Researcher: The surface in question is a set of strands, with flanking helices and loops, on a GIY-YIG nuclease family protein from Bacteroidota.

The target sequence is MEHYYVYIIQSEVDGSFYKGFTTDYLKRLAAHNAGLFTYTSRKIPWKLVYVEELPSTKEALQKEWM

The starting minibinder, 84 residues long, is MSKEIIKKLEDLFFELVKKELEKAEKKGLSKEMAAIVAEDAALKKLIKKAAEYSPEIAEFLKEVRKNSKKLNPIILKIAKEQNQ

Backbone model:
């Protein structure tokens, strides 16, 4: 079963926020801070300030079939 | 959905946000409004593209978009607390 997350990171340089989604938010944060994404690389370092797990679409469909 | 597909979707999402942010900033929107508009526009385009290949992926991205809109008040709350 795969878990999906939405997350918010905040630049320590200018306080700007960025929203994303991922299956591994710690690995994704490290990727931002390693400069792997053009937009966020201008404002490194980034902090993870919020994470929320999304409901699985498979779980929702299975629930209806019960 | 595979982890590989989700990673590619997020990478595409960031590239779309970059393009939409440039458009919003050219229109003279404030920094926060430009970000809100750009992120939502990017998700709408990603959903449309994903629907061409997989209804399951499109539905996942619609859920992402729904939750992304709920995060805007959380961002404002965090920003307000930090500006004291």
């Amino acid at each position: 079963m795969e878990h999906y997350y939405v997350y918010i990171i905040q630049s320590e340089v200018d306080g700007s926020f960025y929203k994303g989604f991922t299956t591994d938010y710690l690995k994704r944060l490290a990727a931002h801070n390693a400069g792997l994404f053009t937009y966020t690389s201008r404002k490194i370092p980034w902090k993870l300030v919020y994470v929320e797990e999304l409901p699985s679409t498979k779980e929702a469909l299975q629930k209806e079939w019960m | 959905m595979s982890k590989e597909i989700i990673k590619k979707l997020e990478d595409l999402f960031f590239e779309l946000v970059k393009k939409e942010l440039e458009k919003a900033e050219k229109k003279g929107l404030s920094k926060e409004m430009a970000a809100i508009v750009a992120e939502d526009a990017a998700l709408k385009k990603l959903i449309k593209k994903a629907a061409e290949y997989s209804p399951e992926i499109a539905e996942f991205l619609k859920e992402v978009r729904k939750n992304s809109k709920k995060l805007n008040p959380i961002i404002l709350k965090i920003a307000k607390e930090q500006n004291q």

Modeller: All structures and outcomes here come from computation, with nothing measured. Each variant is compared with the incumbent, the best design so far. The starting binder has no reliable placement on the target, so what its residues touch is unknown.

Researcher: What do L9H in binder helix 1 and L61A in helix 3 do together?

Modeller: Predicted affinity decreases, and the pose stays uncertain. Losing hydrophobic bulk may be the cost, but neither mutation can be singled out.

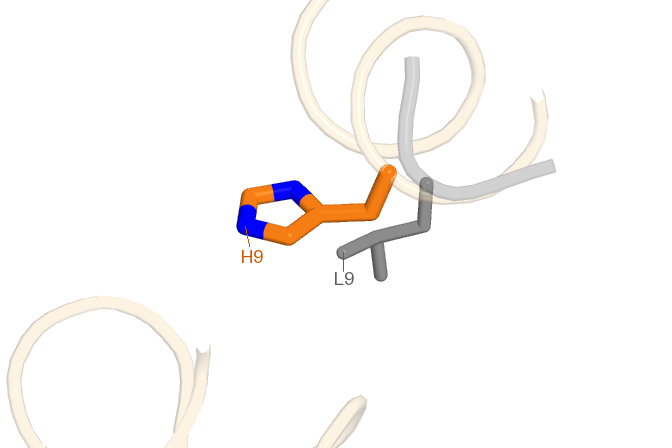
L9H with the old binder overlaid on the new pose, old side chain gray and new orange; target residues, blue in close-ups, are too distant to appear. Throughout, dashed lines are the polar contacts of just the one model drawn; a bond that most other predictions lack is treated as absent in the text.

Researcher: And S68N, in helix 3?

Modeller: Predicted binding is essentially unchanged. One small polar side chain replaces another without settling the pose, and S68 stays.

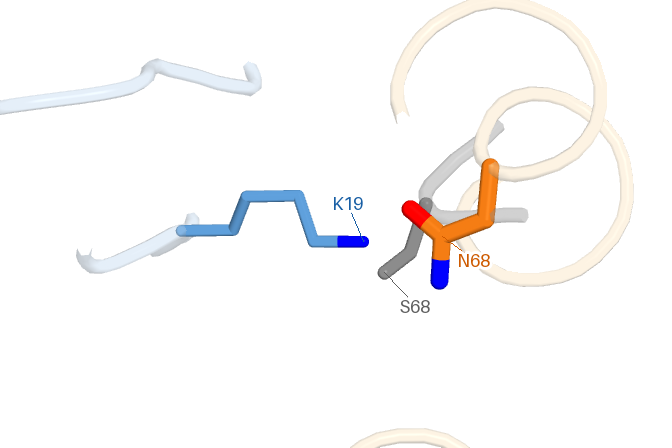
S68N beside target K19.

Researcher: K3E reverses a charge in helix 1. What follows?

Modeller: Computed binding holds about level, so K3 remains. The glutamate only grazes target E2 and T23, perhaps too lightly to matter.

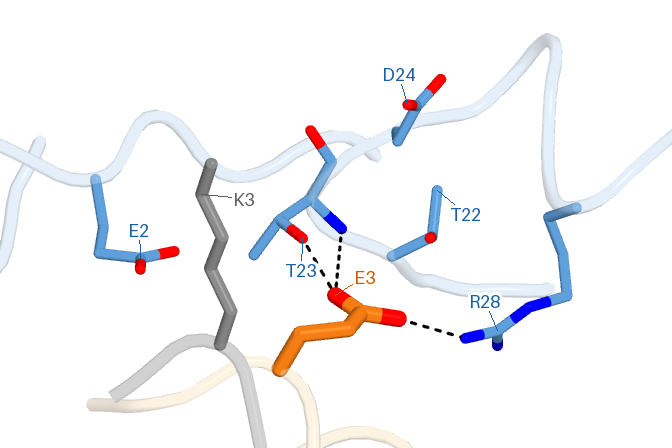
K3E with target E2, T22, T23, D24 and R28.

Researcher: What about trading glutamates in helices 1 and 3 for hydrophobic residues, with E10L and E63W?

Modeller: The pair is predicted to diminish binding. No dependable contacts show which mutation is responsible.

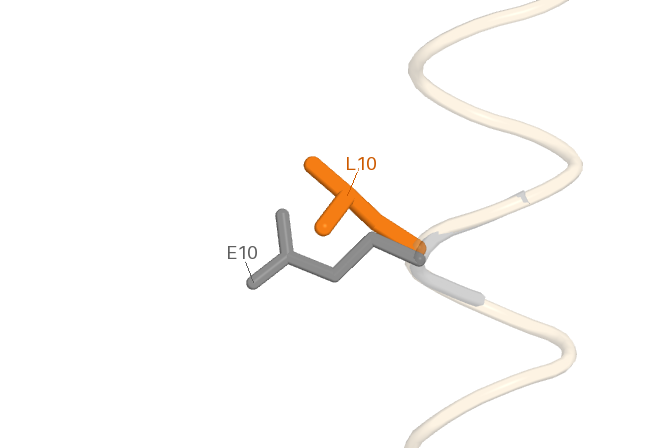
E10L in overlay, with no target residue in range.

Researcher: How does I74T, in helix 3, fare?

Modeller: Computed binding goes down. Threonine is smaller and more polar, so lost hydrophobic surface is a possible cause.

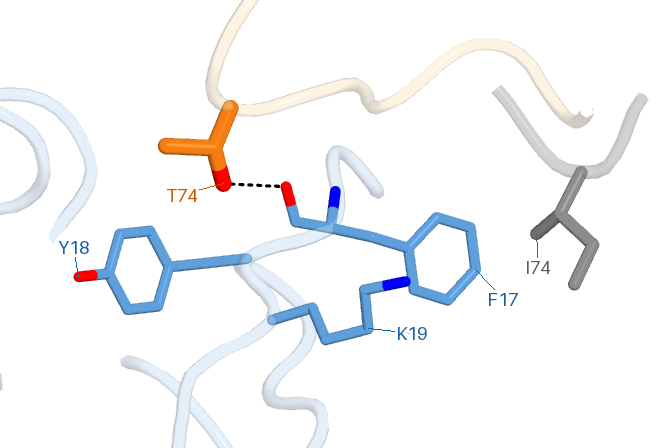
I74T in overlay, with target F17, Y18 and K19.

Researcher: And E10G, with E56N in helix 3?

Modeller: Predicted binding is reduced. Glycine may loosen helix 1, though the variant also loses two negative charges.

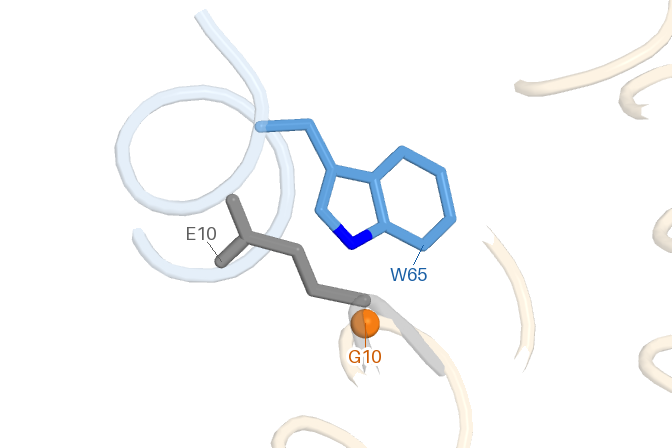
E10G in overlay, with target W65.

Researcher: Suppose D11E in helix 1 accompanies I74E?

Modeller: Predicted affinity decreases. That fits a hydrophobic preference at position 74, although the longer acid at 11 could contribute.

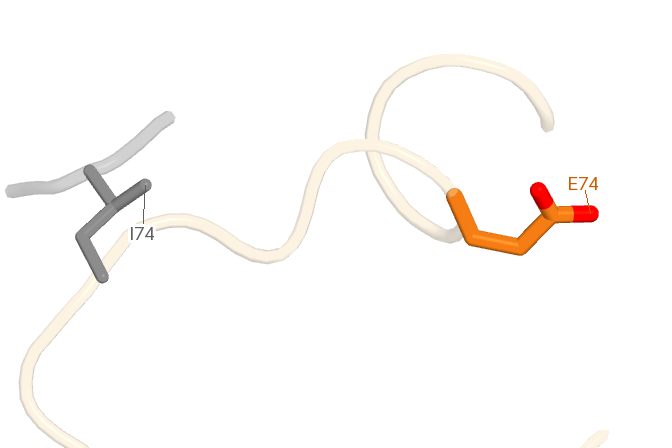
I74E in overlay, with no target residue nearby.

Researcher: What does an aromatic ring do in helix 3, with L71F?

Modeller: It is predicted to diminish binding. The ring may fit less well than leucine, but the pose is too uncertain to tell.

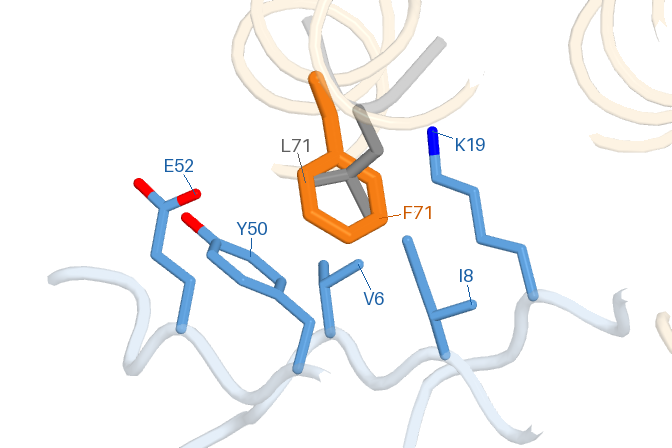
L71F with target V6, I8, K19, Y50 and E52.

Researcher: And I78M with A79I, further along that helix?

Modeller: Predicted affinity is about the same. Both positions remain nonpolar, and neither mutation is kept.

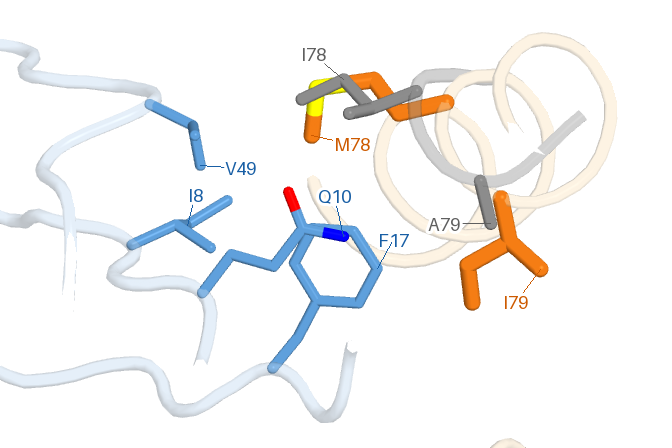
I78M and A79I with target I8, Q10, F17 and V49.

Researcher: What about introducing a charge with L71E?

Modeller: Computed binding goes down. Since phenylalanine also loses here, both leucine's shape and its hydrophobicity may matter.

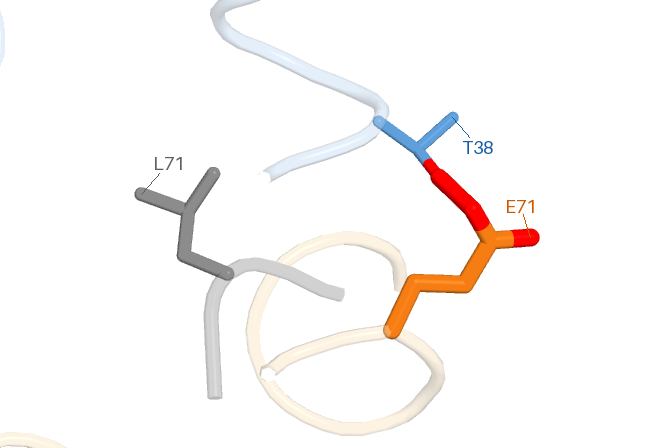
L71E in overlay, with target T38.

Researcher: How does E10S do alone?

Modeller: Predicted binding is reduced. This variant isolates position 10, suggesting that glutamate's reach, charge or greater helix propensity is useful.

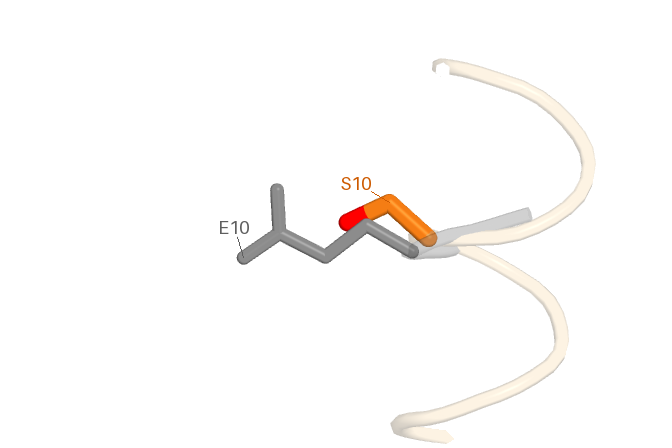
E10S in overlay, with no target residue close enough to draw.

Researcher: And D11F, next door?

Modeller: Predicted affinity decreases. Losing the acid or adding bulk could be responsible, but no trustworthy pose decides it. The starting design is still the incumbent.

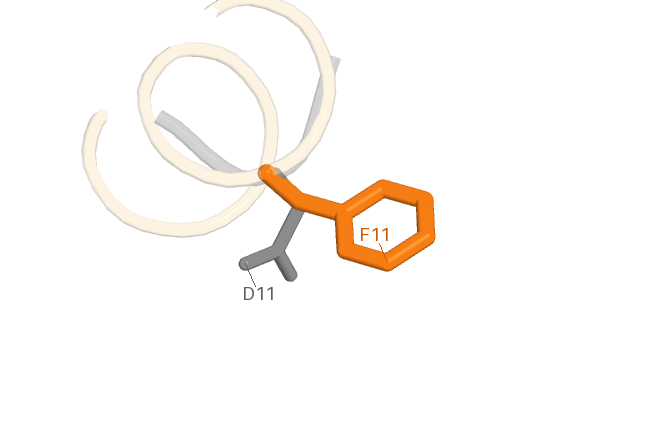
D11F in overlay, without nearby target residues.

Researcher: L21V shortens a side chain in helix 1. What happens?

Modeller: From a leucine with no assignable contacts to valine, computed binding goes up sharply, and this variant becomes the incumbent. The binder now has a defined pose, with V21 resting against target Y39. The smaller hydrophobic group may let the helix settle beside that ring, though this contact alone hardly explains so large a change.

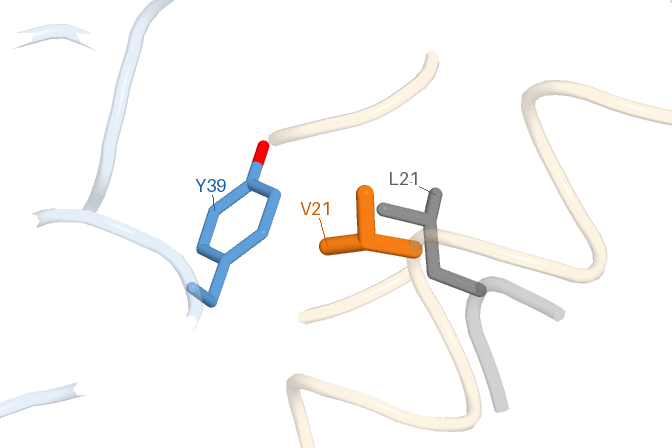
L21V beside target Y39.

Researcher: On that background, what about K7E in helix 1 and D40E in helix 2?

Modeller: Binder K7 brushes target R28, while D40 has no persistent target partner. Predicted binding is improved, and both mutations carry forward. E7 forms a salt bridge with target R28, lies against T22, and hydrogen-bonds to T22 and T23, including the T23 backbone. Binder E40 still makes no lasting contact.

Elsewhere, binder E10 gains a hydrogen bond to target Y18, and binder F13 and F14 meet target Y18 and T40, respectively. Binder K31 loses its hydrogen bond to the target D14 backbone, and binder A79 leaves target F17. Replacing a positive charge beside arginine with a negative one is the likeliest benefit, but the mutations are not separated.

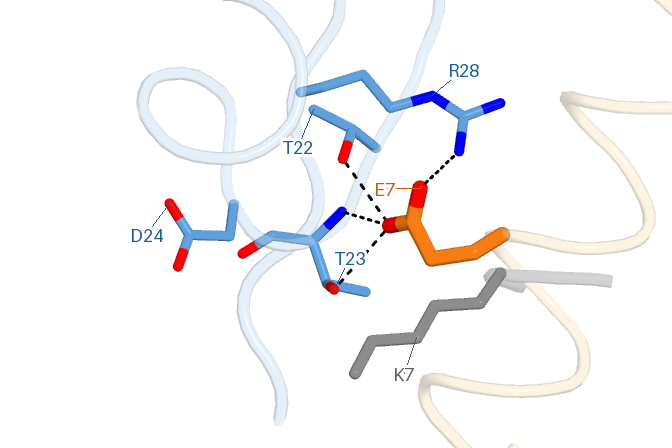
K7E with target T22, T23, D24 and R28.

Researcher: What of I6V in helix 1 with E63I in helix 3?

Modeller: Binder I6 sits against target Y4, F21, T22 and T23, and binder E63 skims target L54 and P55. Predicted affinity increases, so both mutations join the incumbent. Binder V6 keeps the same partners, while I63 presses against target L54. A hydrophobic neighbour plausibly suits that leucine better than an acid does, although valine may contribute too.

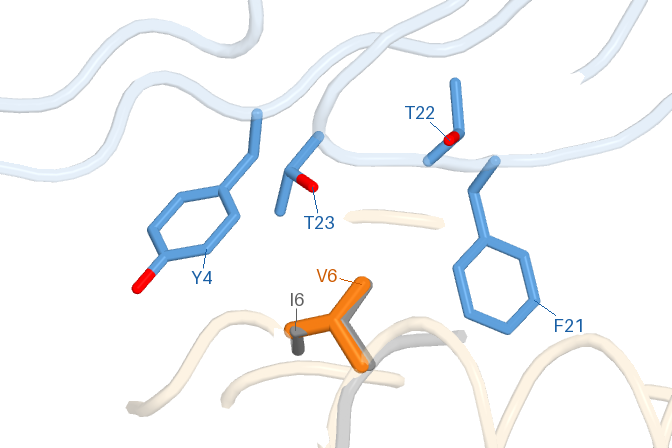
I6V with target Y4, F21, T22 and T23.

Researcher: And F14L, in helix 1?

Modeller: Binder F14 contacts target Y18, H32, F37, Y39 and T40. The mutation is predicted to boost binding greatly, and it is kept. L14 retains target Y18, H32 and F37 but gives up Y39 and T40. Meanwhile binder I63 gains target T57 and A60, and binder V6 loses target F21. Leucine may fit this aromatic patch more comfortably, letting the binder shift and helix 3 sit closer. A side chain with more neighbours is not necessarily the better choice.

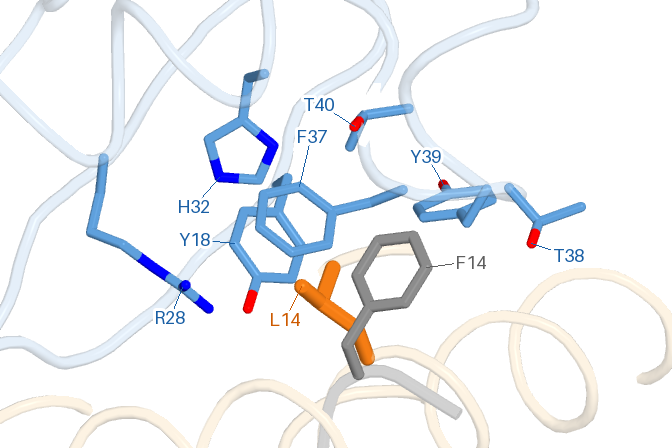
F14L with target Y18, R28, H32, F37, T38, Y39 and T40.

Researcher: What does I75K do in helix 3?

Modeller: Binder I75 nestles against target I8, F17 and K19. With lysine, computed binding goes down, so the incumbent stands. K75 holds no stable target contact. Binder V17 also loses target Y18, and binder K31 loses target D14 and S16. New contacts from binder E10, L14 and the L71 backbone to target G20, Y39 and K19, respectively, apparently fail to compensate. A positive charge probably suits neither the hydrophobic patch nor the target lysine beside it.

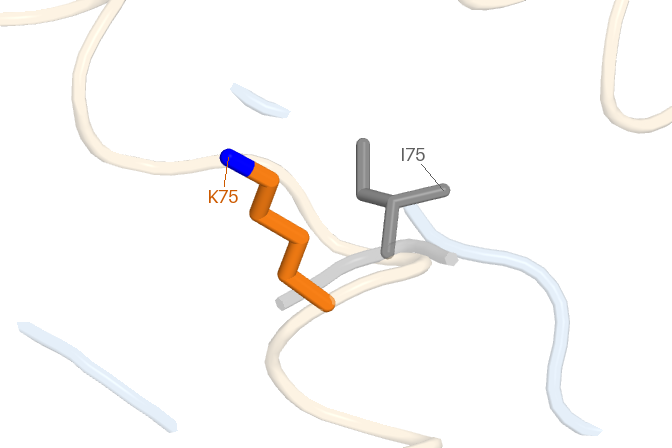
I75K in overlay, with no target residue near enough to show.

Researcher: Which design is best overall?

Modeller: The one carrying I6V, K7E, F14L, L21V, D40E and E63I. Its predicted binding is greatly improved over the start, and its interface is modelled with confidence.

Its sequence is MSKEIVEKLEDLFLELVKKEVEKAEKKGLSKEMAAIVAEEAALKKLIKKAAEYSPEIAEFLKIVRKNSKKLNPIILKIAKEQNQ

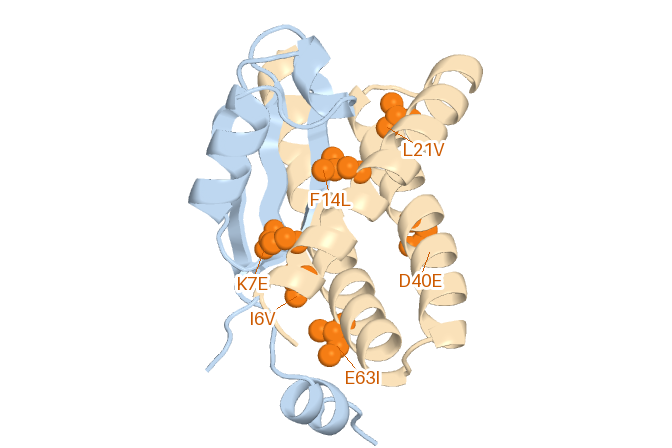
The final complex, with the target pale blue, the binder pale orange and side chains that differ from the start as orange spheres.

Researcher: So what does this target want from a binder?

Modeller: The predictions favor acids at binder positions 7, 10 and 11, all forming salt bridges with target R28, with binder E10 also hydrogen-bonding to target Y7 and Y18. They favor compact aliphatic residues further along helix 1: leucine at 14 against target Y18, H32 and F37, and valine at 21 against target Y39. Those two have the clearest individual support.

On helix 3, they favor hydrophobic side chains: binder L71, I74 and I75 together cover target I8, F17 and Y50, and binder I63, introduced only in a pair, meets the patch around target L54. Helix 2 adds a salt bridge from binder E39 to target K19, which no variant tests.

The predictions argue against removing the acids at binder positions 10 and 11, placing phenylalanine at 14 or 71, or putting polar or charged residues at 71, 74 or 75.